Side-chain chemistry of a minibinder against the purine repressor

This site on the purine repressor posed a problem of mixed chemistry. Its mostly helical surface carried hydrophobic side chains among acidic and basic ones, so a binder had to cover greasy patches while accommodating charges of both signs. All structures and outcomes described here were computed predictions, and none was measured in an experiment.

Target sequence: METINILDYIRVGHDNSITRAELSDLTGIDDRTIRDMIHYARRDIPILNMQDGRGYFIPDMNILEERMMLMKYIRQEESRLKSIGWALKTARRTAKNCNMEVDNELEPKRERRRKRISKSA

Starting binder, 66 residues: SGEEAEDRILESAARLLEPDGRDALREYYALEKAGSTDLIAWARVGARLRDHRQAIVEAYRRVLGI

Structure prediction before any mutation:
Amino acid sequence: METINILDYIRVGHDNSITRAELSDLTGIDDRTIRDMIHYARRDIPILNMQDGRGYFIPDMNILEERMMLMKYIRQEESRLKSIGWALKTARRTAKNCNMEVDNELEPKRERRRKRISKSA
Amino acid sequence: SGEEAEDRILESAARLLEPDGRDALREYYALEKAGSTDLIAWARVGARLRDHRQAIVEAYRRVLGI
């Protein structure tokens, strides 16, 4: 049984975009499965959609505008990952407090202000 | 040190995750710690983390006691 690799059909460059309907027509795969295949492929390579009706493409890193499109995509991903960001900041704050307690036991209070100033906010 | 404590907290949380989520979390932490500007690496790790968001938050809550 052959496994279709959706990345054989998704091209580099915004001008070379392909829609889910076109992907479905070319592969014979239903729209929902195409969406799932794209979701999975994004774990390995950026696949962008500018929501301009052209569909999906891999950003051409030689083109400044397409690097900017990738930056926009990453900022949107950061928004979706805020809870992980919060968890890491909380862990960093907890680690800082533990380090402060250790420093208090090892030295007078004054020295510890010079070491690790964390912007965990 | 605080960095060593932070690394231990990360690894304790990572050990509570499925292997795929564990690897993604470690990559995210490494990119953040290094201040990486590799856009492709950030996009890849972000996509890999997406399927593990709730598990990661829960793992940290367990490890931190919150």
């Amino acid at each position: 049984m052959e496994t279709i690799n959706i990345l054989d059909y998704i091209r580099v460059g915004h001008d070379n975009s392909i829609t889910r309907a076109e992907l479905s027509d070319l592969t014979g795969i239903d729209d929902r499965t195409i969406r799932d295949m794209i979701h999975y492929a994004r774990r390995d390579i950026p696949i962008l959609n500018m929501q301009d009706g052209r569909g999906y493409f891999i950003p051409d890193m030689n083109i400044l505008e397409e690097r900017m499109m990738l930056m926009k995509y990453i900022r949107q991903e950061e928004s979706r990952l805020k809870s992980i960001g919060w968890a890491l900041k909380t862990a960093r704050r907890t680690a800082k407090n533990c380090n402060m307690e250790v420093d208090n036991e090892l030295e007078p209070k004054r020295e510890r202000r010079r070491k690790r100033i964390s912007k965990s906010a | 040190s605080g960095e060593e404590a932070e690394d231990r907290i990360l690894e304790s949380a990572a050990r509570l995750l499925e292997p795929d989520g564990r690897d993604a979390l470690r990559e995210y932490y490494a990119l953040e710690k290094a201040g990486s500007t590799d856009l492709i690496a950030w996009a890849r790790v972000g996509a890999r983390l997406r399927d593990h968001r709730q598990a990661i938050v829960e793992a940290y809550r367990r490890v931190l006691g919150i």

In the starting model, the binder's third helix supplied most of the interface, running from L39 and I40, near target L70 and P46, to Y60 and L64, near target A91. The first two helices added further contacts. Each variant was made from the current lead, initially this starting design, and ranked against it.

R48D + Y60V ranked far worse and was dropped. Binder R48 had formed a salt bridge with target D44 and a hydrogen bond to the backbone of target R43, while Y60 had covered target A87, L88 and A91. The variant could not be placed reliably. Aspartate may have been repelled by target D44, and valine may have been too short to replace the ring, but the two effects could not be separated.

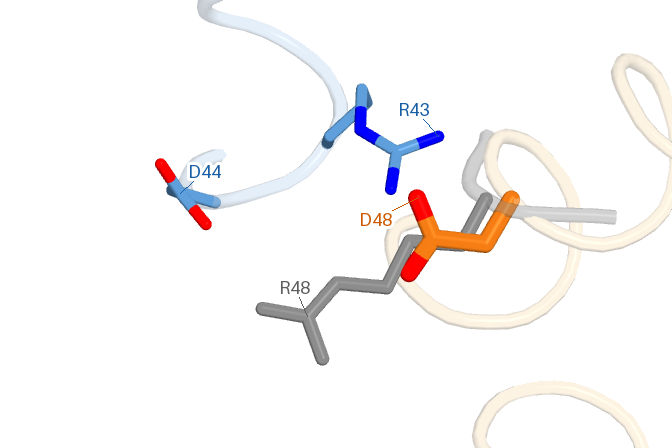
R48D overlaid on the earlier pose near target R43 and D44, with the old side chain gray, the new one orange and target residues blue. Dashes in these pictures mark polar contacts in a single prediction; the text counts only contacts that most of the models share.

Y60F ranked about the same, leaving the lead unchanged. Phenylalanine lay against target A87, L88 and A91 just as tyrosine had, although binder Y28 lost its contact with target I84. This nonpolar patch apparently had little use for the tyrosine hydroxyl.

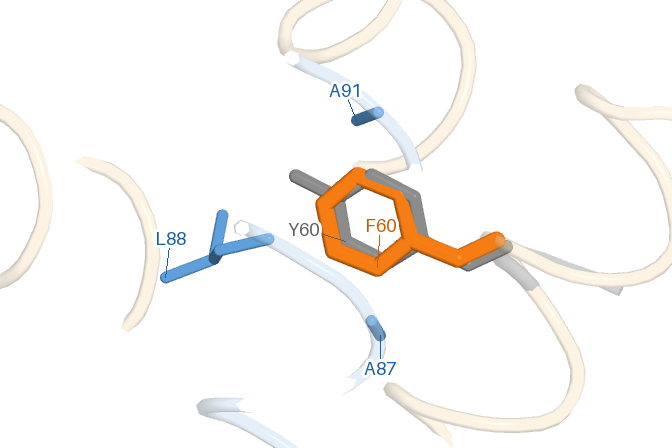
Binder Y60F beside target A87, L88 and A91.

W42R + R53Q ranked better and became the current lead. Both mutations lay on the third helix. Arginine at binder position 42 kept the tryptophan's packing against target I74 and added a salt bridge to target E78, as its long aliphatic stem and charged tip allowed. Glutamine at 53 stayed against target L81 and I84 while gaining hydrogen bonds to target S83 and the backbone of target R80. Elsewhere, binder A43 met target P46 and binder R61 met target W86. This comparison alone could not divide the credit.

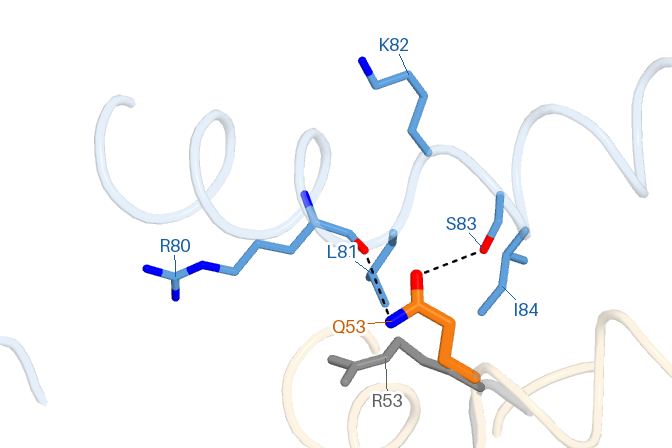
Binder R53Q with target R80, L81, S83 and I84.

G46L ranked far better and was carried forward. Glycine, on the binder's third helix, had only grazed target L81, whereas leucine reached target I74, E77, E78 and L81. It probably filled a vacant space lined by hydrophobic groups and the carbon stems of the glutamates, and it may also have steadied the helix. The gain came even though binder R48 lost its hydrogen bond and salt bridge to the target.

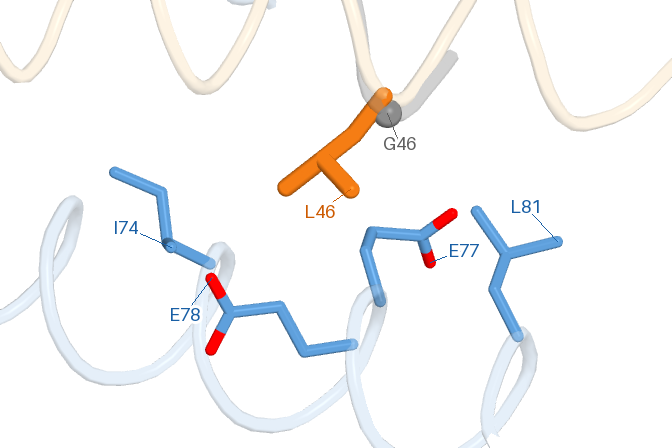
Binder G46L among target I74, E77, E78 and L81.

With L10V, the design ranked far worse, so leucine stayed. L10, on the binder's first helix, had made no persistent contact with the target, and valine only brushed target L88. The contacts did not explain so large a drop. One possibility was that the shorter, beta-branched valine disturbed the binder's own helical packing.

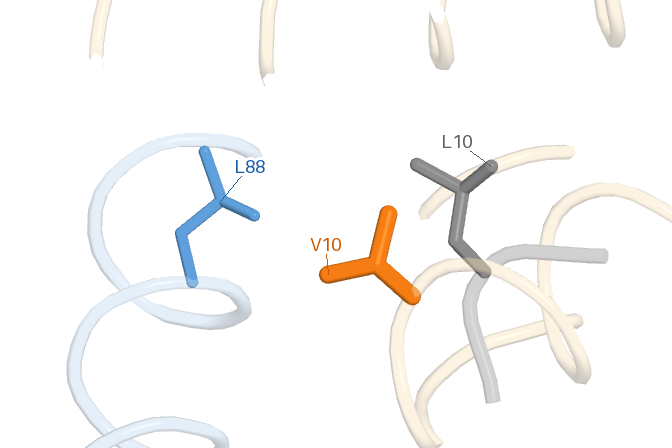
Binder L10V near target L88.

L10V + Q53E ranked worse and was set aside. Binder position 10 stayed clear of the target, and glutamate at 53 preserved the packing against target L81 and I84 and the hydrogen bond to target S83. The drop was smaller than with L10V alone, so Q53E may have compensated in part, but its contacts showed no reason why.

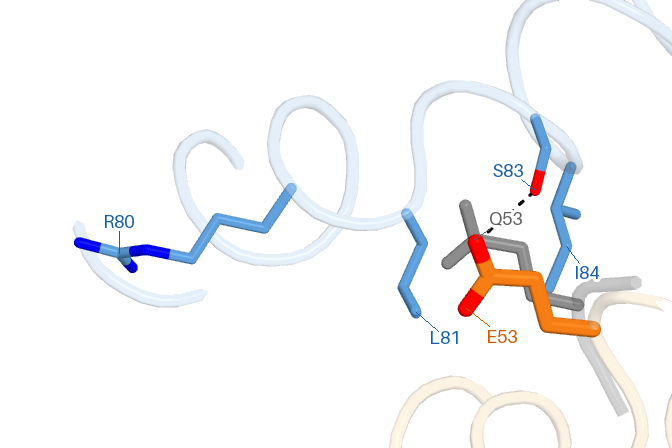
Binder Q53E beside target R80, L81, S83 and I84.

The combination S1D + R44Y + R50P ranked far worse and was not kept. In the current lead, the backbone of binder S1 had hydrogen-bonded to target N99, R44 had rested against target R43 and D44, and R50 had paired with target E77 while lying near the like charge of target R80. No dependable binding geometry emerged for the variant. Proline within the third helix was a plausible cause, since it lacks the amide hydrogen that helical bonding needs, though the other mutations could have contributed.

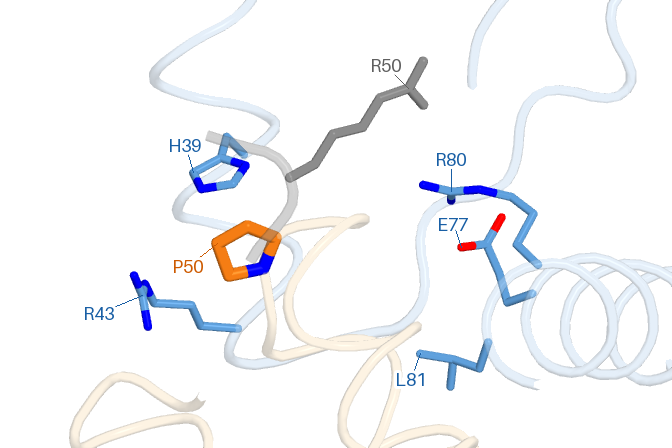
Binder R50P with target H39, R43, E77, R80 and L81.

Q53R, which restored the starting residue, ranked level with the current lead, and glutamine was retained. Arginine likewise touched target L81 and I84 and hydrogen-bonded to target S83. Either long polar side chain seemed adequate, which suggested that the earlier gain from W42R + R53Q owed more to position 42.

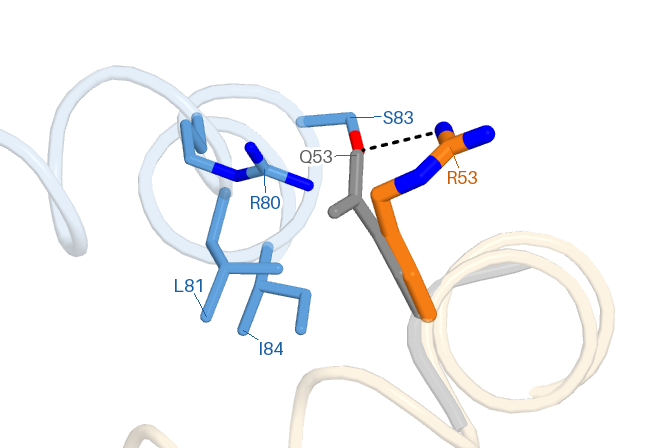
Binder Q53R next to target R80, L81, S83 and I84.

G2S + E32T + L39P ranked better, and all three mutations entered the current lead. Serine at binder position 2 kept the backbone hydrogen bond to target N99 and added packing against target K96 and N99. Threonine at 32, on the second helix, made no lasting contact but removed a negative charge that had sat near target E78. Proline at 39 still touched target L70 but gave up leucine's contacts with target M71 and I74. It sat at the start of the third helix, where proline is much more easily accommodated than in the middle. Added packing, reduced repulsion or a firmer helix start could each have helped.

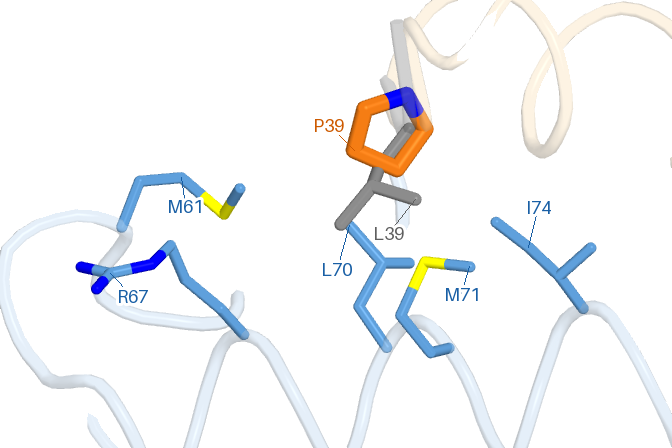
Binder L39P with target M61, L70, M71 and I74.

I40T ranked far worse and was discarded. Binder I40 had nestled against target P46 and M61, and with threonine the complex was no longer predicted with confidence. Both side chains are beta-branched, but threonine is smaller and carries a hydroxyl, which probably suited this nonpolar patch poorly.

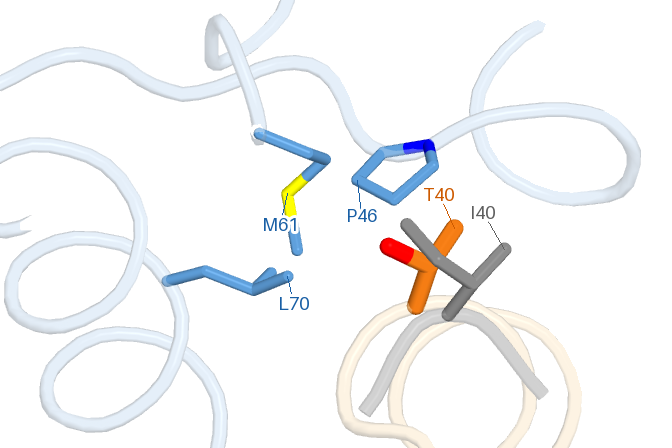
Binder I40T overlaid on the earlier pose near target P46, M61 and L70.

I40L + L49V ranked far worse, and the lead stood. Leucine at binder position 40 still reached target P46 and M61 and added target L70, while valine at 49 touched target L81 in place of I84. Nearby, binder R44 lost its hydrogen bond to the backbone of target D44, and A47 lost contact with target R43. Both mutations preserved hydrophobic character, so exact shape probably mattered at one or both positions.

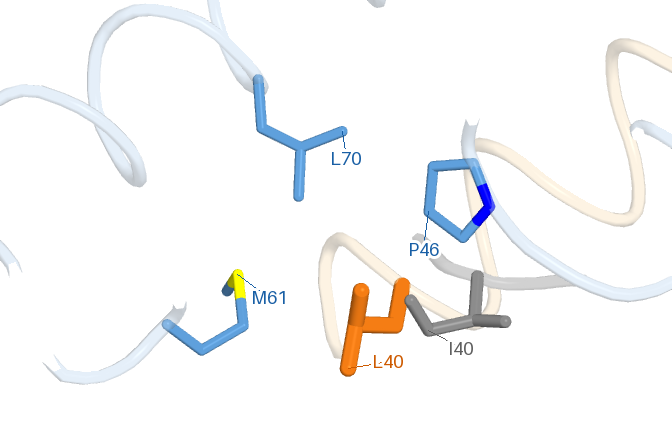
Binder I40L beside target P46, M61 and L70.

R50K left the ranking essentially unchanged and was not adopted. In the current lead, binder R50 lay against target R80 despite their like charges. Lysine remained near that charge, but formed a salt bridge with target E77 and touched target L81. With both an acid and a base close by, the two cations appeared to strike a similar balance.

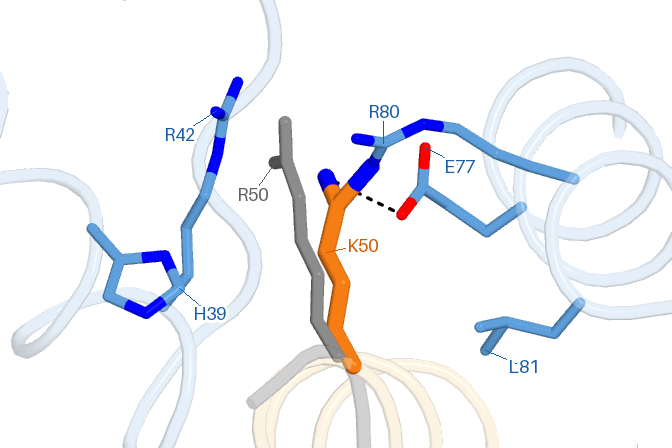
Binder R50K with target E77, R80 and L81.

The reversion R42W ranked worse, so arginine remained. Tryptophan at binder position 42 still covered target I74 but could not form the salt bridge to target E78, and binder Y28 also lost its hydrogen bond to that glutamate. This variant isolated position 42 and supported the inference that pairing with target E78 added something beyond hydrophobic contact.

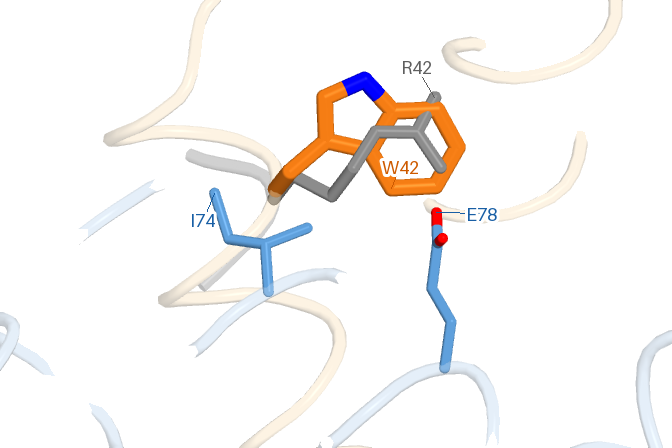
Binder R42W beside target I74 and E78.

R42D + Y60W ranked far worse and went no further. Aspartate at binder position 42 scarcely reached target I74 and lost the salt bridge, bringing a negative charge to the neighborhood of target E78. Tryptophan at 60 kept the contacts with target A87, L88 and A91, but adjacent binder R61 came away from target W86. The charge reversal and the larger ring could both have been costly.

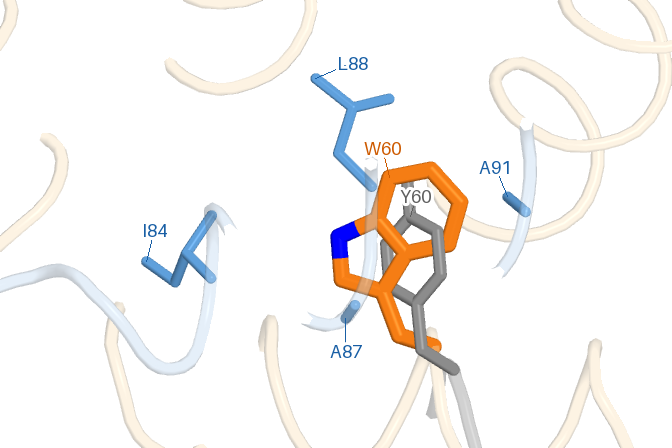
Binder Y60W with target I84, A87, L88 and A91.

L46W ranked far worse, and leucine was kept. In the current lead, binder L46 contacted target I74, E77 and E78. Tryptophan retained the glutamates but exchanged target I74 for L81, and binder Y28 lost its hydrogen bond to target E78. Since glycine had also ranked far below leucine, the space seemed to suit a medium-sized side chain, with an indole probably too bulky to sit well.

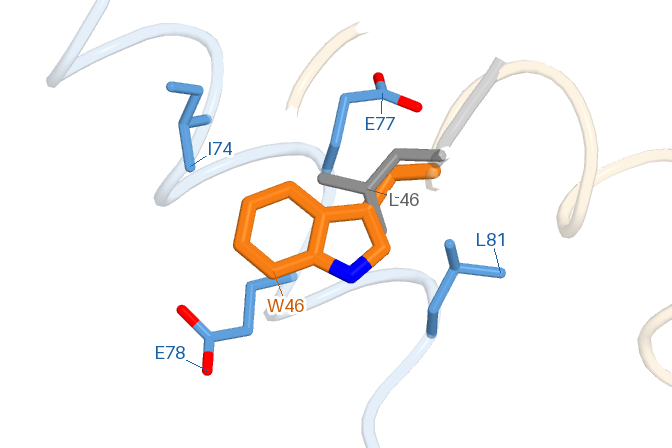
Binder L46W among target I74, E77, E78 and L81.

With S2K + L49H + D51E, the design ranked far worse and the lead was unchanged. Binder S2 had contacted target K96 and N99, L49 had leaned on target I84, and D51 had hydrogen-bonded to target H39 and paired with target R43. The variant's placement was too uncertain to read new contacts. Lysine near target K96, a polar ring at a hydrophobic contact and an overlong acid were all possible liabilities.

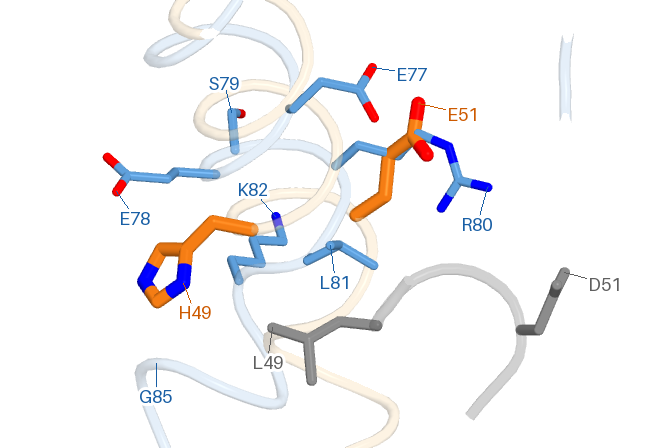
Binder L49H + D51E overlaid on the earlier pose, with target E77, E78, R80 and L81.

D20E + Q53K + I66Q ranked on a par with the current lead and was not carried forward. Glutamate at binder position 20 maintained the salt bridge to target R43. Lysine at 53 kept the packing against target L81 and I84 and the bond to the backbone of target R80, but lost the bond to target S83. Glutamine at the binder's C terminus gave up isoleucine's contact with target W86. These positions appeared tolerant, although opposing effects might have canceled.

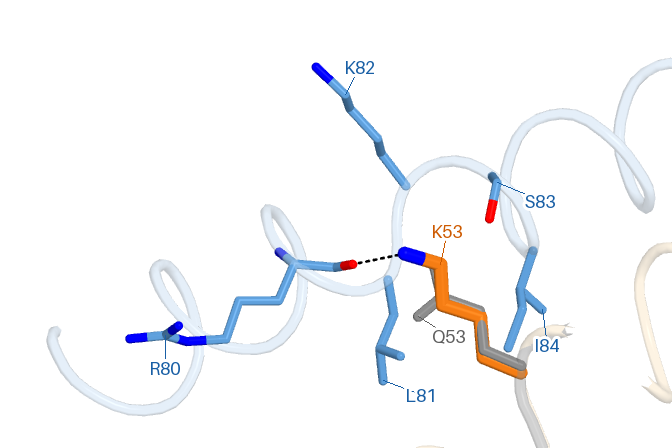
Binder Q53K beside target R80, L81, S83 and I84.

L46M + D51Y + Q53F ranked far worse and was rejected. No trustworthy arrangement of the complex was obtained, so only the old contacts offered clues. Methionine replaced the binder leucine that had fitted against target I74, E77 and E78. Tyrosine removed the charge that had paired with target R43, and phenylalanine could not reproduce glutamine's hydrogen bonds to target R80 and S83. The loss could not be assigned to any one mutation.

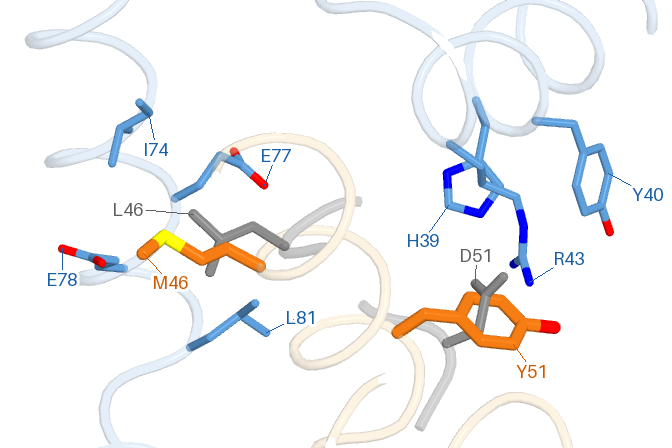
Binder L46M + D51Y overlaid on the earlier pose, with target H39, R43, I74, E77 and E78.

The best design overall carried G2S + E32T + L39P + W42R + G46L + R53Q. It ranked far better than the start, and its interface was predicted with confidence.

Final sequence: SSEEAEDRILESAARLLEPDGRDALREYYALTKAGSTDPIARARVLARLRDHQQAIVEAYRRVLGI

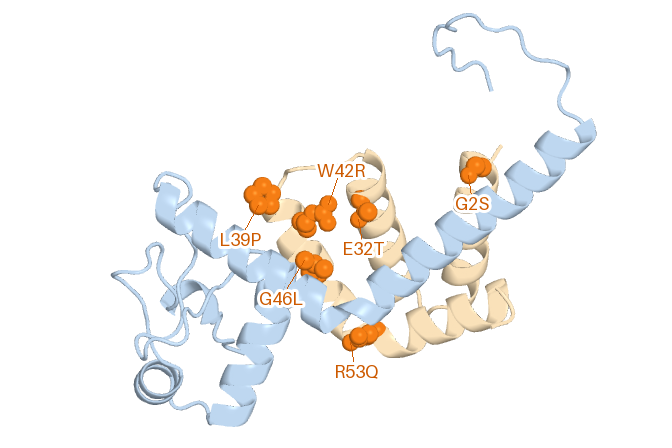
The whole final complex, with the target pale blue, the binder pale orange and side chains that differ from the start as orange spheres.

Taken together, the predictions favored an interface carried by the binder's third helix, with closely fitted hydrophobic side chains. The clearest preferences were leucine at 46 against target I74, E77 and E78, isoleucine at 40 against target P46 and M61, and arginine at 42 to cover target I74 while pairing with target E78. Tyrosine and phenylalanine served equally at binder position 60, and leucine was favored over valine at 10 despite lying outside the interface. Evidence for binder L49 and D51, and for S2, T32 and P39, came only from combined mutations.

The models allowed arginine or lysine at binder position 50 and several long polar side chains at 53. The salt bridge from binder R48 to target D44 was a poor guide, since it was absent from the best design and present in several that ranked worse. The predictions disfavored glycine or tryptophan at binder position 46, threonine at 40 and tryptophan at 42. Less directly, they argued against acidic side chains facing target E78 or D44, and against proline in the middle of the third helix.